# Mutating an antibody Fv against a death-on-curing family toxin

The target is a type II toxin-antitoxin system death-on-curing family toxin from Alphaproteobacteria.

Target sequence: MAIKGRTGILSEAGLQSALDRPYSGYYRPIYAKAAALVESLTQNHGFLDGNKRTAVALMFLMLHRSRYSLGSNDDEIERMVIAAATGDMRFEALKAWFKASIMSFDEIFDGQDG

Starting Fv, numbered sequentially along each chain: VH: QVQLVQSGAEVKKPGSSVKVSCKASGGIKSNYVISWVRQAPGQGLEWMGWIRLKYGTANYAQKFQGRVIITADESSNTAYMELNSLKSEDTAVYYCAKVRLDLDRAELRPRLTAMDIWGQGTMVTVSS VL: DIVLTQTPLSLPVSLGDQASISCRSSQSLSDIYGGSNLHWYLQKPGQSPKLLIYKVSKRASGVPDRFSGSGSGTDFTLKISRVEAEDLGVYFCSQVDKNWRFTFGAGTKLELK

Predicted complex (target, then binder):
């Protein structure tokens, strides 16, 4: 993982902590894991507007590895990340948002791989 | 094979409403996105909105915001489009279509793509 | 709103001709990786539209390889290498934006001379 110092990128320790939180044993369903990840990434010290794309990419990477994605468009996702970063959405609100937005790969690709 | 079967033709008076149904048969899943598109006689295709069957969330084209209501009954695999305050300009064939959802692997983002399965169309005629 | 402009609106052909239909977008449709969410439909007389080409160049199931799509940015083309009678009808291009809103071109009628 390439970390370019402190001026616009999460610290390595802060990033590792955010990546570890979902798998601490406290977040069983995938939408709770996603909420934990996004909250940790966006509330980390040093989080800046330039990190929104990185937070979204890491969120989707985690979801994809678990065979999930979202049924949300780009503006909906960006608004969620901004709300998480400003504190307007905290963990319980983020969890509810992900629960309403989550789709499994089975749901996305069921009967449609032609 | 999945098919979309729509309700029959309707003749309506100006100011009334119409509700067209679109029932999936042959194993449609509640996770599908159903889009509504209309075509006035001799004219092109005009997108009206879509709905995710499983979650019941609908999105509307700006032109139809406030006049169209798109709903779904997940238990019957049926989507509905209701158009209110009908005018003669609303005379058209109304189609439902299933939209493919794809995953952009490079961005890891969901994308709606093409309408790959279309209903047979429902003619709605608005005349006094 | 993204506007799609198709040319020509009417394309008279003889059977066996090569045909080419243009779709021009008011804004670039390229994503950050160069792909575009642009699709082509064929509507034969009295029928529903059917998907022909999706994501610029991918043929839908059952579509003959005489149909090909190409383009990027704002300019897209559908080509038919040898027109057959079953190819006659109205061709529409369509795009889907990042917020899942659809627009259609006005259509190109492929008809016999």
């Amino acid at each position: 993982m390439a970390i370019k110092g402190r001026t616009g990128i999460l610290s390595e320790a802060g990033l590792q902590s955010a990546l570890d939180r979902p798998y601490s044993g406290y977040y069983r369903p995938i939408y709770a894991k996603a909420a934990a990840l996004v909250e940790s990434l966006t509330q980390n010290h040093g989080f800046l507007d330039g990190n929104k794309r990185t937070a979204v990419a890491l969120m989707f990477l985690m979801l994809h590895r678990s065979r999930y994605s979202l049924g949300s468009n780009d503006d909906e996702i960006e608004r969620m990340v901004i709300a998480a970063a400003t504190g307007d959405m905290r963990f319980e609100a983020l969890k509810a948002w992900f629960k309403a937005s989550i789709m499994s790969f089975d749901e996305i690709f069921d009967g449609q791989d032609g | 094979q999945v098919q979309l079967v729509q309700s029959g033709a309707e003749v309506k008076k100006p100011g009334s409403s119409v509700k067209v149904s679109c029932k999936a048969s042959g194993g449609i899943k509640s996770n599908y996105v159903i889009s509504w598109v209309r075509q006035a006689p001799g004219q092109g295709l005009e997108w009206m909105g879509w709905i995710r069957l499983k979650y019941g969330t609908a999105n509307y084209a700006q032109k139809f915001q406030g006049r169209v209501i798109i709903t779904a009954d997940e238990s019957s695999n049926t989507a509905y489009m209701e158009l209110n305050s009908l005018k003669s300009e609303d005379t058209a064939v109304y189609y439902c279509a299933k939209v493919r959802l794809d995953l952009d692997r490079a961005e890891l983002r969901p994308r709606l793509t093409a309408m790959d399965i279309w209903g047979q169309g429902t003619m709605v005629t608005v005349s006094s | 709103d993204i506007v799609l402009t198709q040319t020509p609106l009417s394309l008279p052909v003889s059977l066996g001709d090569q045909a080419s239909i243009s779709c021009r977008s008011s804004q670039s449709l390229s994503d950050i990786y160069g792909g575009s969410n642009l699709h082509w439909y064929l509507q034969k007389p009295g029928q529903s539209p059917k998907l022909l080409i999706y994501k610029v160049s991918k043929r839908a199931s059952g579509v003959p390889d005489r149909f090909s799509g190409s383009g990027s940015g704002t300019d897209f083309t559908l080509k038919i290498s040898r027109v057959e009678a079953e190819d006659l009808g109205v061709y529409f291009c369509s795009q889907v934006d990042k917020n899942w809103r659809f627009t259609f071109g006005a259509g190109t009628k492929l008809e016999l001379k």

All structures here are predicted, and every outcome comes from scoring their interfaces rather than from measurement.

## 1. Heavy-chain L101Q + light-chain W100F

Heavy-chain Leu101, in CDR-H3, rests against target Met103 and Ile108, while light-chain Trp100, in CDR-L3, covers the target loop at Gly71, Ser72 and Asn73. The double mutant outperforms the starting design in silico, and both mutations are carried forward.

Gln101 trades the hydrophobic contacts for a backbone hydrogen bond to target Gln112, and Phe100 keeps only Asn73. Elsewhere, CDR-H3 gains hydrogen bonds to target Ser69 and Ser72. The loop may be seated better, but neither mutation can be credited alone.

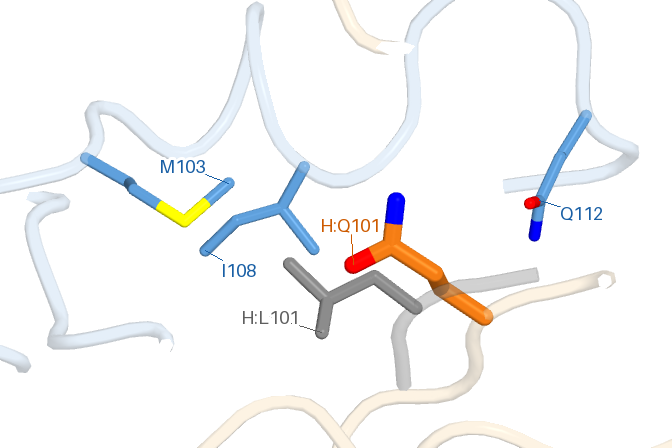
Heavy-chain L101Q, with the old side chain gray, the new one orange, and target Met103, Ile108 and Gln112 blue. Here and below, any dashes link polar atoms that lie close in one sampled model; some don't hold up in repeat predictions, and the text doesn't count them.

## 2. Heavy-chain E107S

Glu107 in CDR-H3 holds its carboxylate close to that of target Asp74. The mutant scores above the best design so far and replaces it.

Serine only grazes target Phe60, so the gain probably comes from relieving charge repulsion. Heavy-chain Lys54 and Tyr55 also pick up hydrogen bonds to the target backbone.

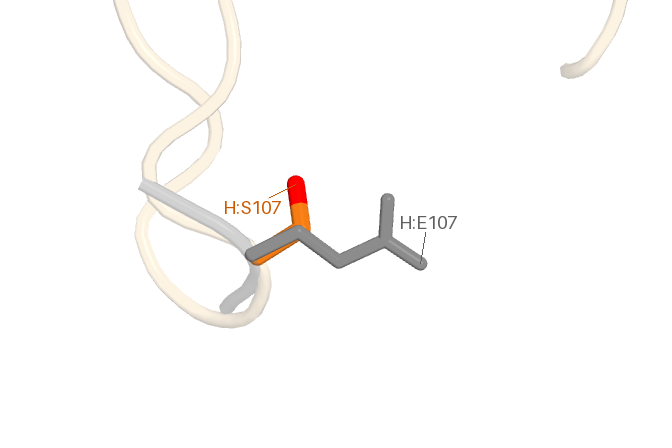
Heavy-chain E107S, with no target residue near enough to draw.

## 3. Heavy-chain Q101F

In the current model, heavy-chain Gln101 touches target Ile108 and makes its backbone hydrogen bond to Gln112. Phenylalanine is predicted to be strongly deleterious, so glutamine stays.

The ring reaches target Met103, but the Gln112 bond disappears, the pose shifts, and CDR-H2 loses its hydrogen bonds from Lys54 and Tyr55. A rigid aromatic group may be too bulky here.

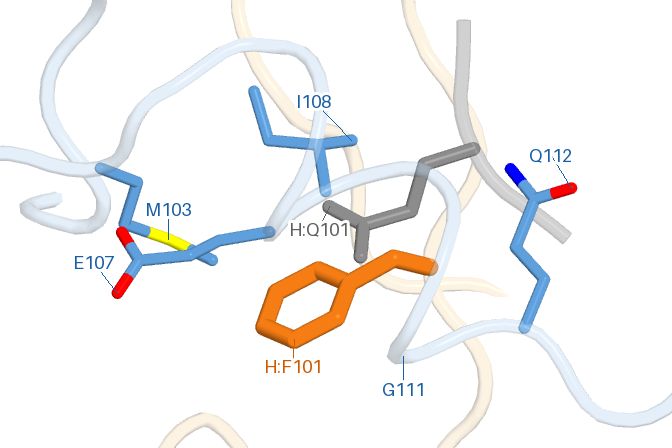
Heavy-chain Q101F among target residues including Met103, Ile108 and Gln112.

## 4. Light-chain G34V

Gly34 in CDR-L1 has no persistent contact with the target. The valine mutant is far inferior by the score and is dropped.

Valine makes no lasting contact either, yet heavy-chain Lys54 and Tyr55 lose their bonds to the target backbone. The loop may need glycine's small size or conformational freedom, though the local contacts do not explain the result.

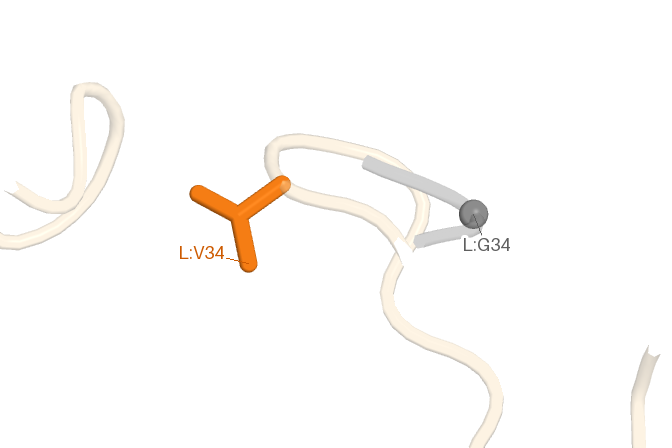
Light-chain G34V, with the old binder superposed on the new pose and no target residue near enough to draw.

## 5. Heavy-chain P110V

Pro110 in CDR-H3 lies against target Ser69, Leu70 and Ile108. Valine is predicted to be beneficial, and this mutant becomes the best design so far.

Val110 retains Leu70 and Ile108. Although CDR-H2 gives up some contacts, target Asp74 gains packing from heavy-chain Arg109, a salt bridge from heavy-chain Arg111 and a main-chain hydrogen bond with light-chain Lys98. Removing the proline ring plausibly lets the loop settle around Asp74 while preserving hydrophobic contact.

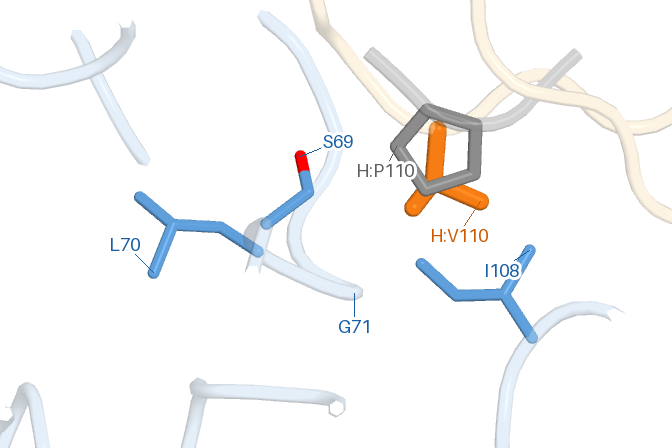
Heavy-chain P110V beside target Ser69, Leu70, Gly71 and Ile108.

## 6. Heavy-chain N59T + L103W

Asn59 in CDR-H2 brushes target Glu76, and Leu103 in CDR-H3 sits on target Phe105 and Phe109. This pair scores far below the best design so far and is discarded.

Thr59 has no steady partner, while Trp103 keeps both phenylalanines and adds target His64. However, heavy-chain residues 108 to 110 lose contacts with target Ser69, Asp74 and Leu70. The indole may push the loop out of place, although a contribution from N59T cannot be excluded.

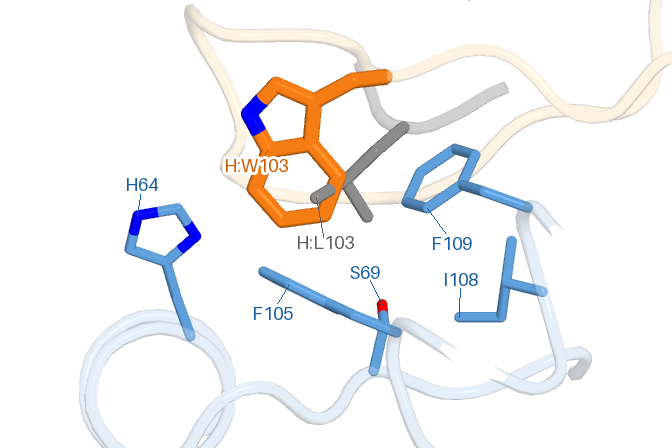
Heavy-chain L103W with target His64, Ser69, Phe105, Ile108 and Phe109.

## 7. Heavy-chain Q101L + light-chain F100W

Heavy-chain Gln101 bonds through its backbone to target Gln112, and light-chain Phe100 now lies on target Ser72 and Asn73. Restoring both starting residues is predicted to be neutral, so Gln101 and Phe100 remain.

Leucine recovers target Met103 and Ile108 while keeping the backbone bond, tryptophan recovers Gly71, and CDR-H1 adds hydrogen bonds to target Asp110. These extra contacts bring no clear gain, and the first mutant's advantage apparently depends on the surrounding sequence.

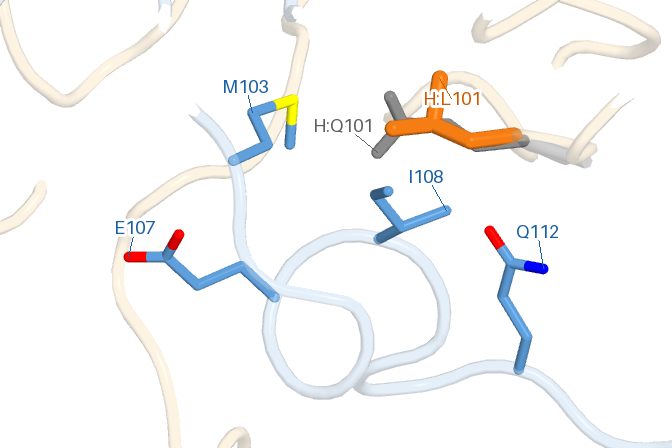
Heavy-chain Q101L with target Met103, Glu107, Ile108 and Gln112.

## 8. Heavy-chain L108Y

Leu108 in CDR-H3 leans on Phe60, Leu61 and His64 of a target helix, and its backbone bonds to target Ser69. The mutant scores about level with the best design so far and is not kept.

Tyrosine reproduces all of these contacts, suggesting that the site has room for a ring but no particular use for one.

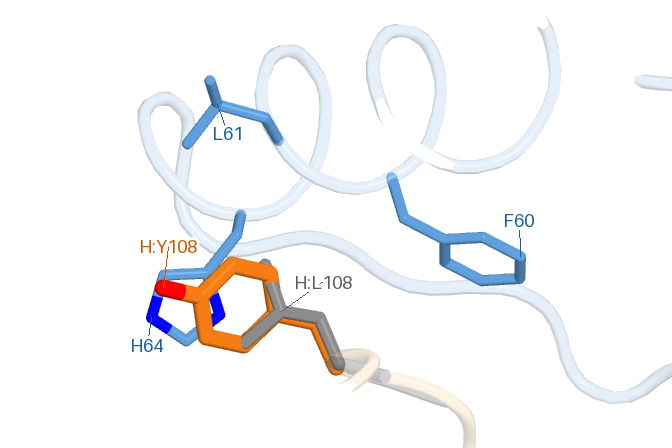
Heavy-chain L108Y against target Phe60, Leu61 and His64.

## 9. Light-chain F100L

The ring of light-chain Phe100 covers target Ser72 and Asn73. With leucine there, the design underperforms in silico, and phenylalanine is retained.

Leucine finds no stable contact, and target Asp74 loses its links to heavy-chain Arg111 and light-chain Lys98. A flat aromatic face probably supports this target loop better than a branched chain does.

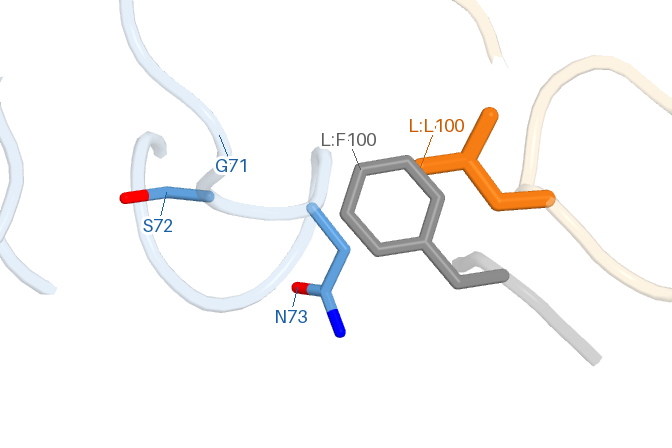
Light-chain F100L beside target Gly71, Ser72 and Asn73.

## 10. Heavy-chain R109Y

Arg109 in CDR-H3 lies along target Phe60 and forms a salt bridge with Asp74. Tyrosine scores far below arginine and is rejected.

The ring touches target Val56, Phe60, Asp74 and Ile77, but the salt bridge is gone, and light-chain Asn99 loses hydrogen bonds to the backbone of target Asp74 and Asp75. Broader packing seems a poor substitute for positive charge at this acidic patch.

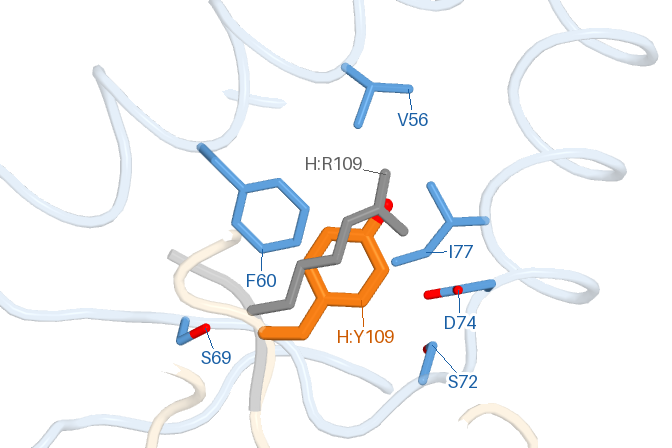
Heavy-chain R109Y among target residues including Val56, Phe60, Asp74 and Ile77.

## 11. Heavy-chain Y55S + light-chain V96T

Heavy-chain Tyr55 in CDR-H2 now only skims target Ile102, Met103 and Glu107, and light-chain Val96 in CDR-L3 has no regular target partner. Together the mutations are predicted to be neutral, and neither is adopted.

Neither new residue makes a persistent target contact, consistent with both positions being peripheral in this design.

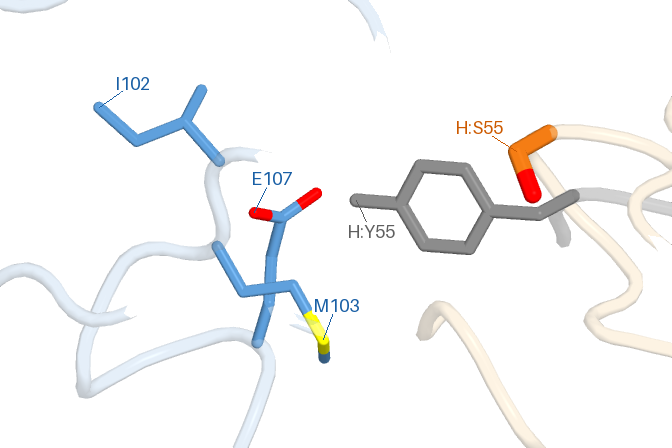
Heavy-chain Y55S with target Ile102, Met103 and Glu107.

## 12. Heavy-chain Q101E + light-chain F100W

Heavy-chain Gln101 contributes its backbone bond to target Gln112, and light-chain Phe100 its contact with target Ser72 and Asn73. The mutant underperforms the best design so far by a wide margin in silico and is set aside.

Glu101 keeps the bond and Trp100 spans target Gly71 to Asn73, yet heavy-chain Arg111 and light-chain Lys98 release target Asp74. Mutant 7 carries the same tryptophan without penalty, which points to the glutamate. Its charge is probably unwelcome near the target's acidic C-terminal stretch.

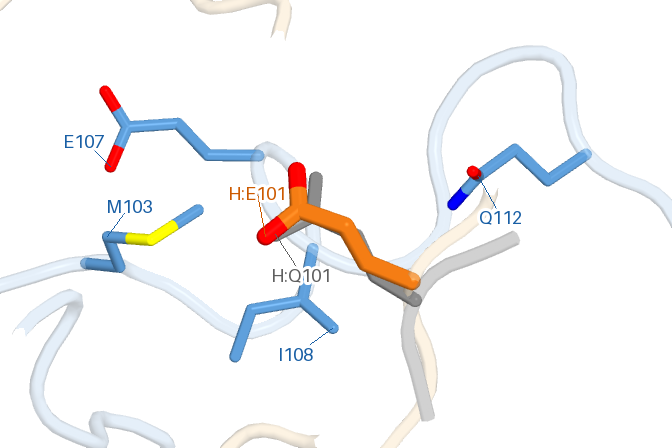
Heavy-chain Q101E with target Met103, Glu107, Ile108 and Gln112.

## 13. Light-chain F100S

Here a small polar side chain replaces the light-chain ring that rests on target Ser72 and Asn73. The result is inferior by the score, so Phe100 stays.

Serine, like leucine, fails to hold the target loop. CDR-H3 loses contacts with target Leu70 and Asp74, and new ones from heavy-chain Tyr55 evidently do not compensate. This again suggests a need for an aromatic residue.

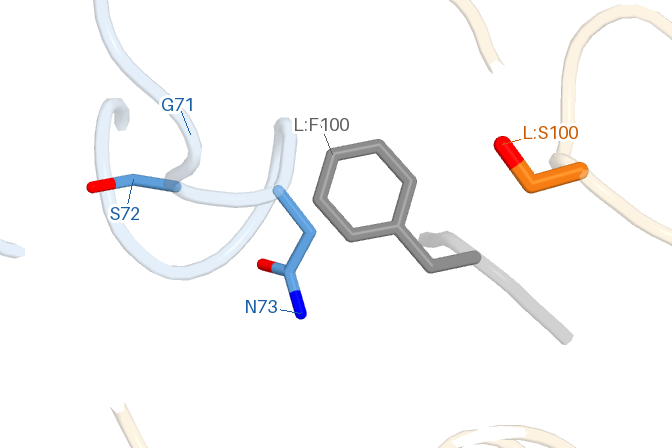
Light-chain F100S beside target Gly71, Ser72 and Asn73.

## 14. Heavy-chain S30K

Ser30 in CDR-H1 makes glancing contact with target Asp110. Lysine leaves the score essentially unchanged and is not carried forward.

Its contact with Asp110 is just as marginal, with no salt bridge. Merely placing an opposite charge nearby appears insufficient.

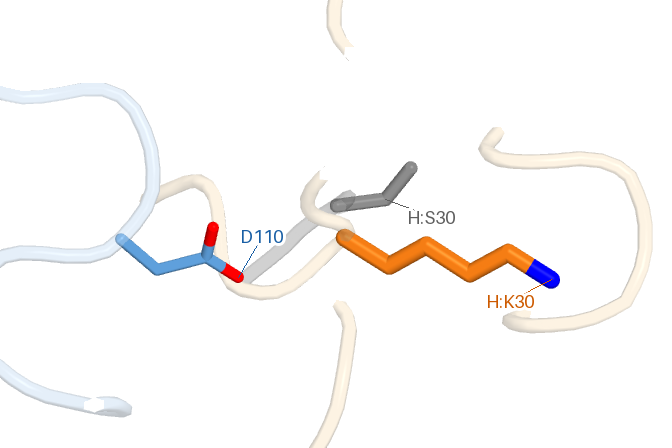
Heavy-chain S30K near target Asp110.

## 15. Heavy-chain L108N

Heavy-chain Leu108 meets target Phe60, Leu61 and His64 with its side chain and Ser69 with its backbone. Asparagine performs comparably in silico, and leucine remains.

Asn108 loses Leu61 but keeps the rest. Since leucine, tyrosine and asparagine all serve, their shared backbone hydrogen bond may matter more than side-chain chemistry.

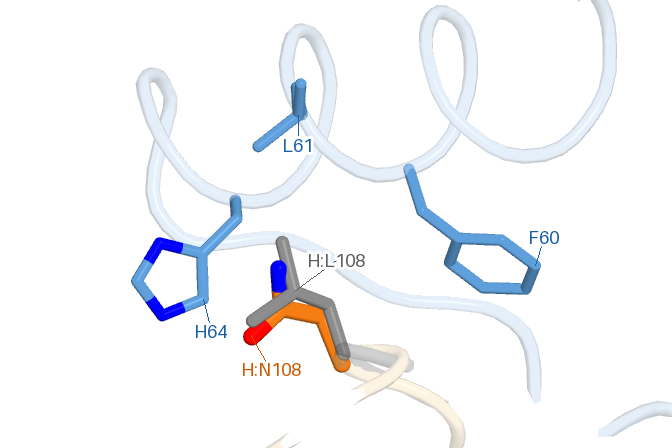
Heavy-chain L108N against target Phe60, Leu61 and His64.

## 16. Heavy-chain N31R + K54Y

Both residues engage target Glu107: Asn31 in CDR-H1 bonds to its backbone, and Lys54 in CDR-H2 pairs with its carboxylate. The mutant scores on a par with the best design so far and is not adopted.

Tyr54 loses steady contact, while Arg31 lies against target Met103 and Glu107 and bonds to the backbone of Ile102. The gain may offset the lost salt bridge, or both may matter little.

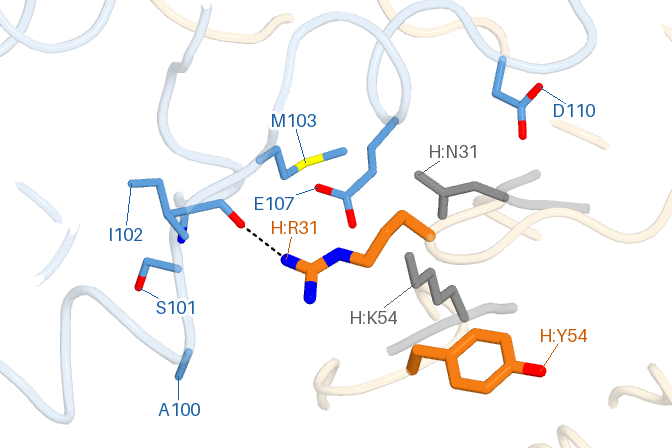
Heavy-chain N31R + K54Y with target residues including Ile102, Met103 and Glu107.

## The best design and what the target favors

The overall best is mutant 5, which carries heavy-chain L101Q + E107S + P110V and light-chain W100F. It scores far above the starting design, and its interface is predicted with confidence.

Final sequence: VH: QVQLVQSGAEVKKPGSSVKVSCKASGGIKSNYVISWVRQAPGQGLEWMGWIRLKYGTANYAQKFQGRVIITADESSNTAYMELNSLKSEDTAVYYCAKVRQDLDRASLRVRLTAMDIWGQGTMVTVSS VL: DIVLTQTPLSLPVSLGDQASISCRSSQSLSDIYGGSNLHWYLQKPGQSPKLLIYKVSKRASGVPDRFSGSGSGTDFTLKISRVEAEDLGVYFCSQVDKNFRFTFGAGTKLELK

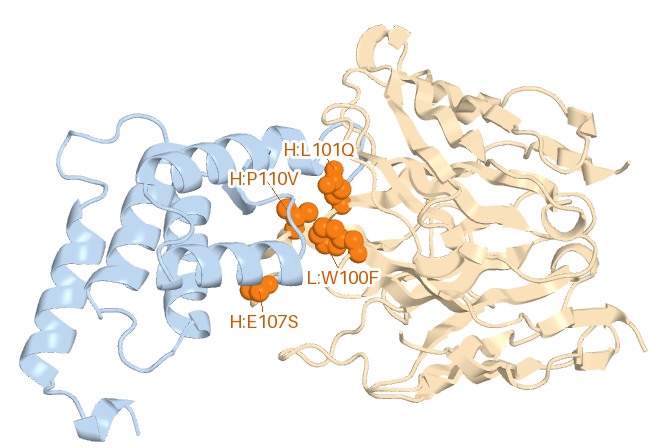
The final complex, with the target pale blue, the binder pale orange and side chains that differ from the start as orange spheres.

The predictions favor a binder organized around target Asp74. Heavy-chain Arg109 and Arg111 supply positive charge, light-chain Lys98 and Asn99 add hydrogen bonds, and an aromatic residue at light-chain 100 covers the adjoining target loop. Heavy-chain 107 does better as a small neutral serine than as glutamate.

Hydrophobic support comes from heavy-chain Val110, preferred over proline, on target Leu70 and Ile108, and from heavy-chain Leu103 on target Phe105 and Phe109. Heavy-chain 101 accepts glutamine or leucine and heavy-chain 108 tolerates varied side chains, while the mutations tried at heavy-chain 30, 31, 54 and 55 make little net difference.

The predictions disfavor negative charge at heavy-chain 101 or 107, phenylalanine at heavy-chain 101, tyrosine in place of heavy-chain Arg109, loss of the ring at light-chain 100, valine in place of light-chain Gly34, and the heavy-chain N59T + L103W pair. Across these models, preserving the network around target Asp74 appears to count for more than adding contacts elsewhere.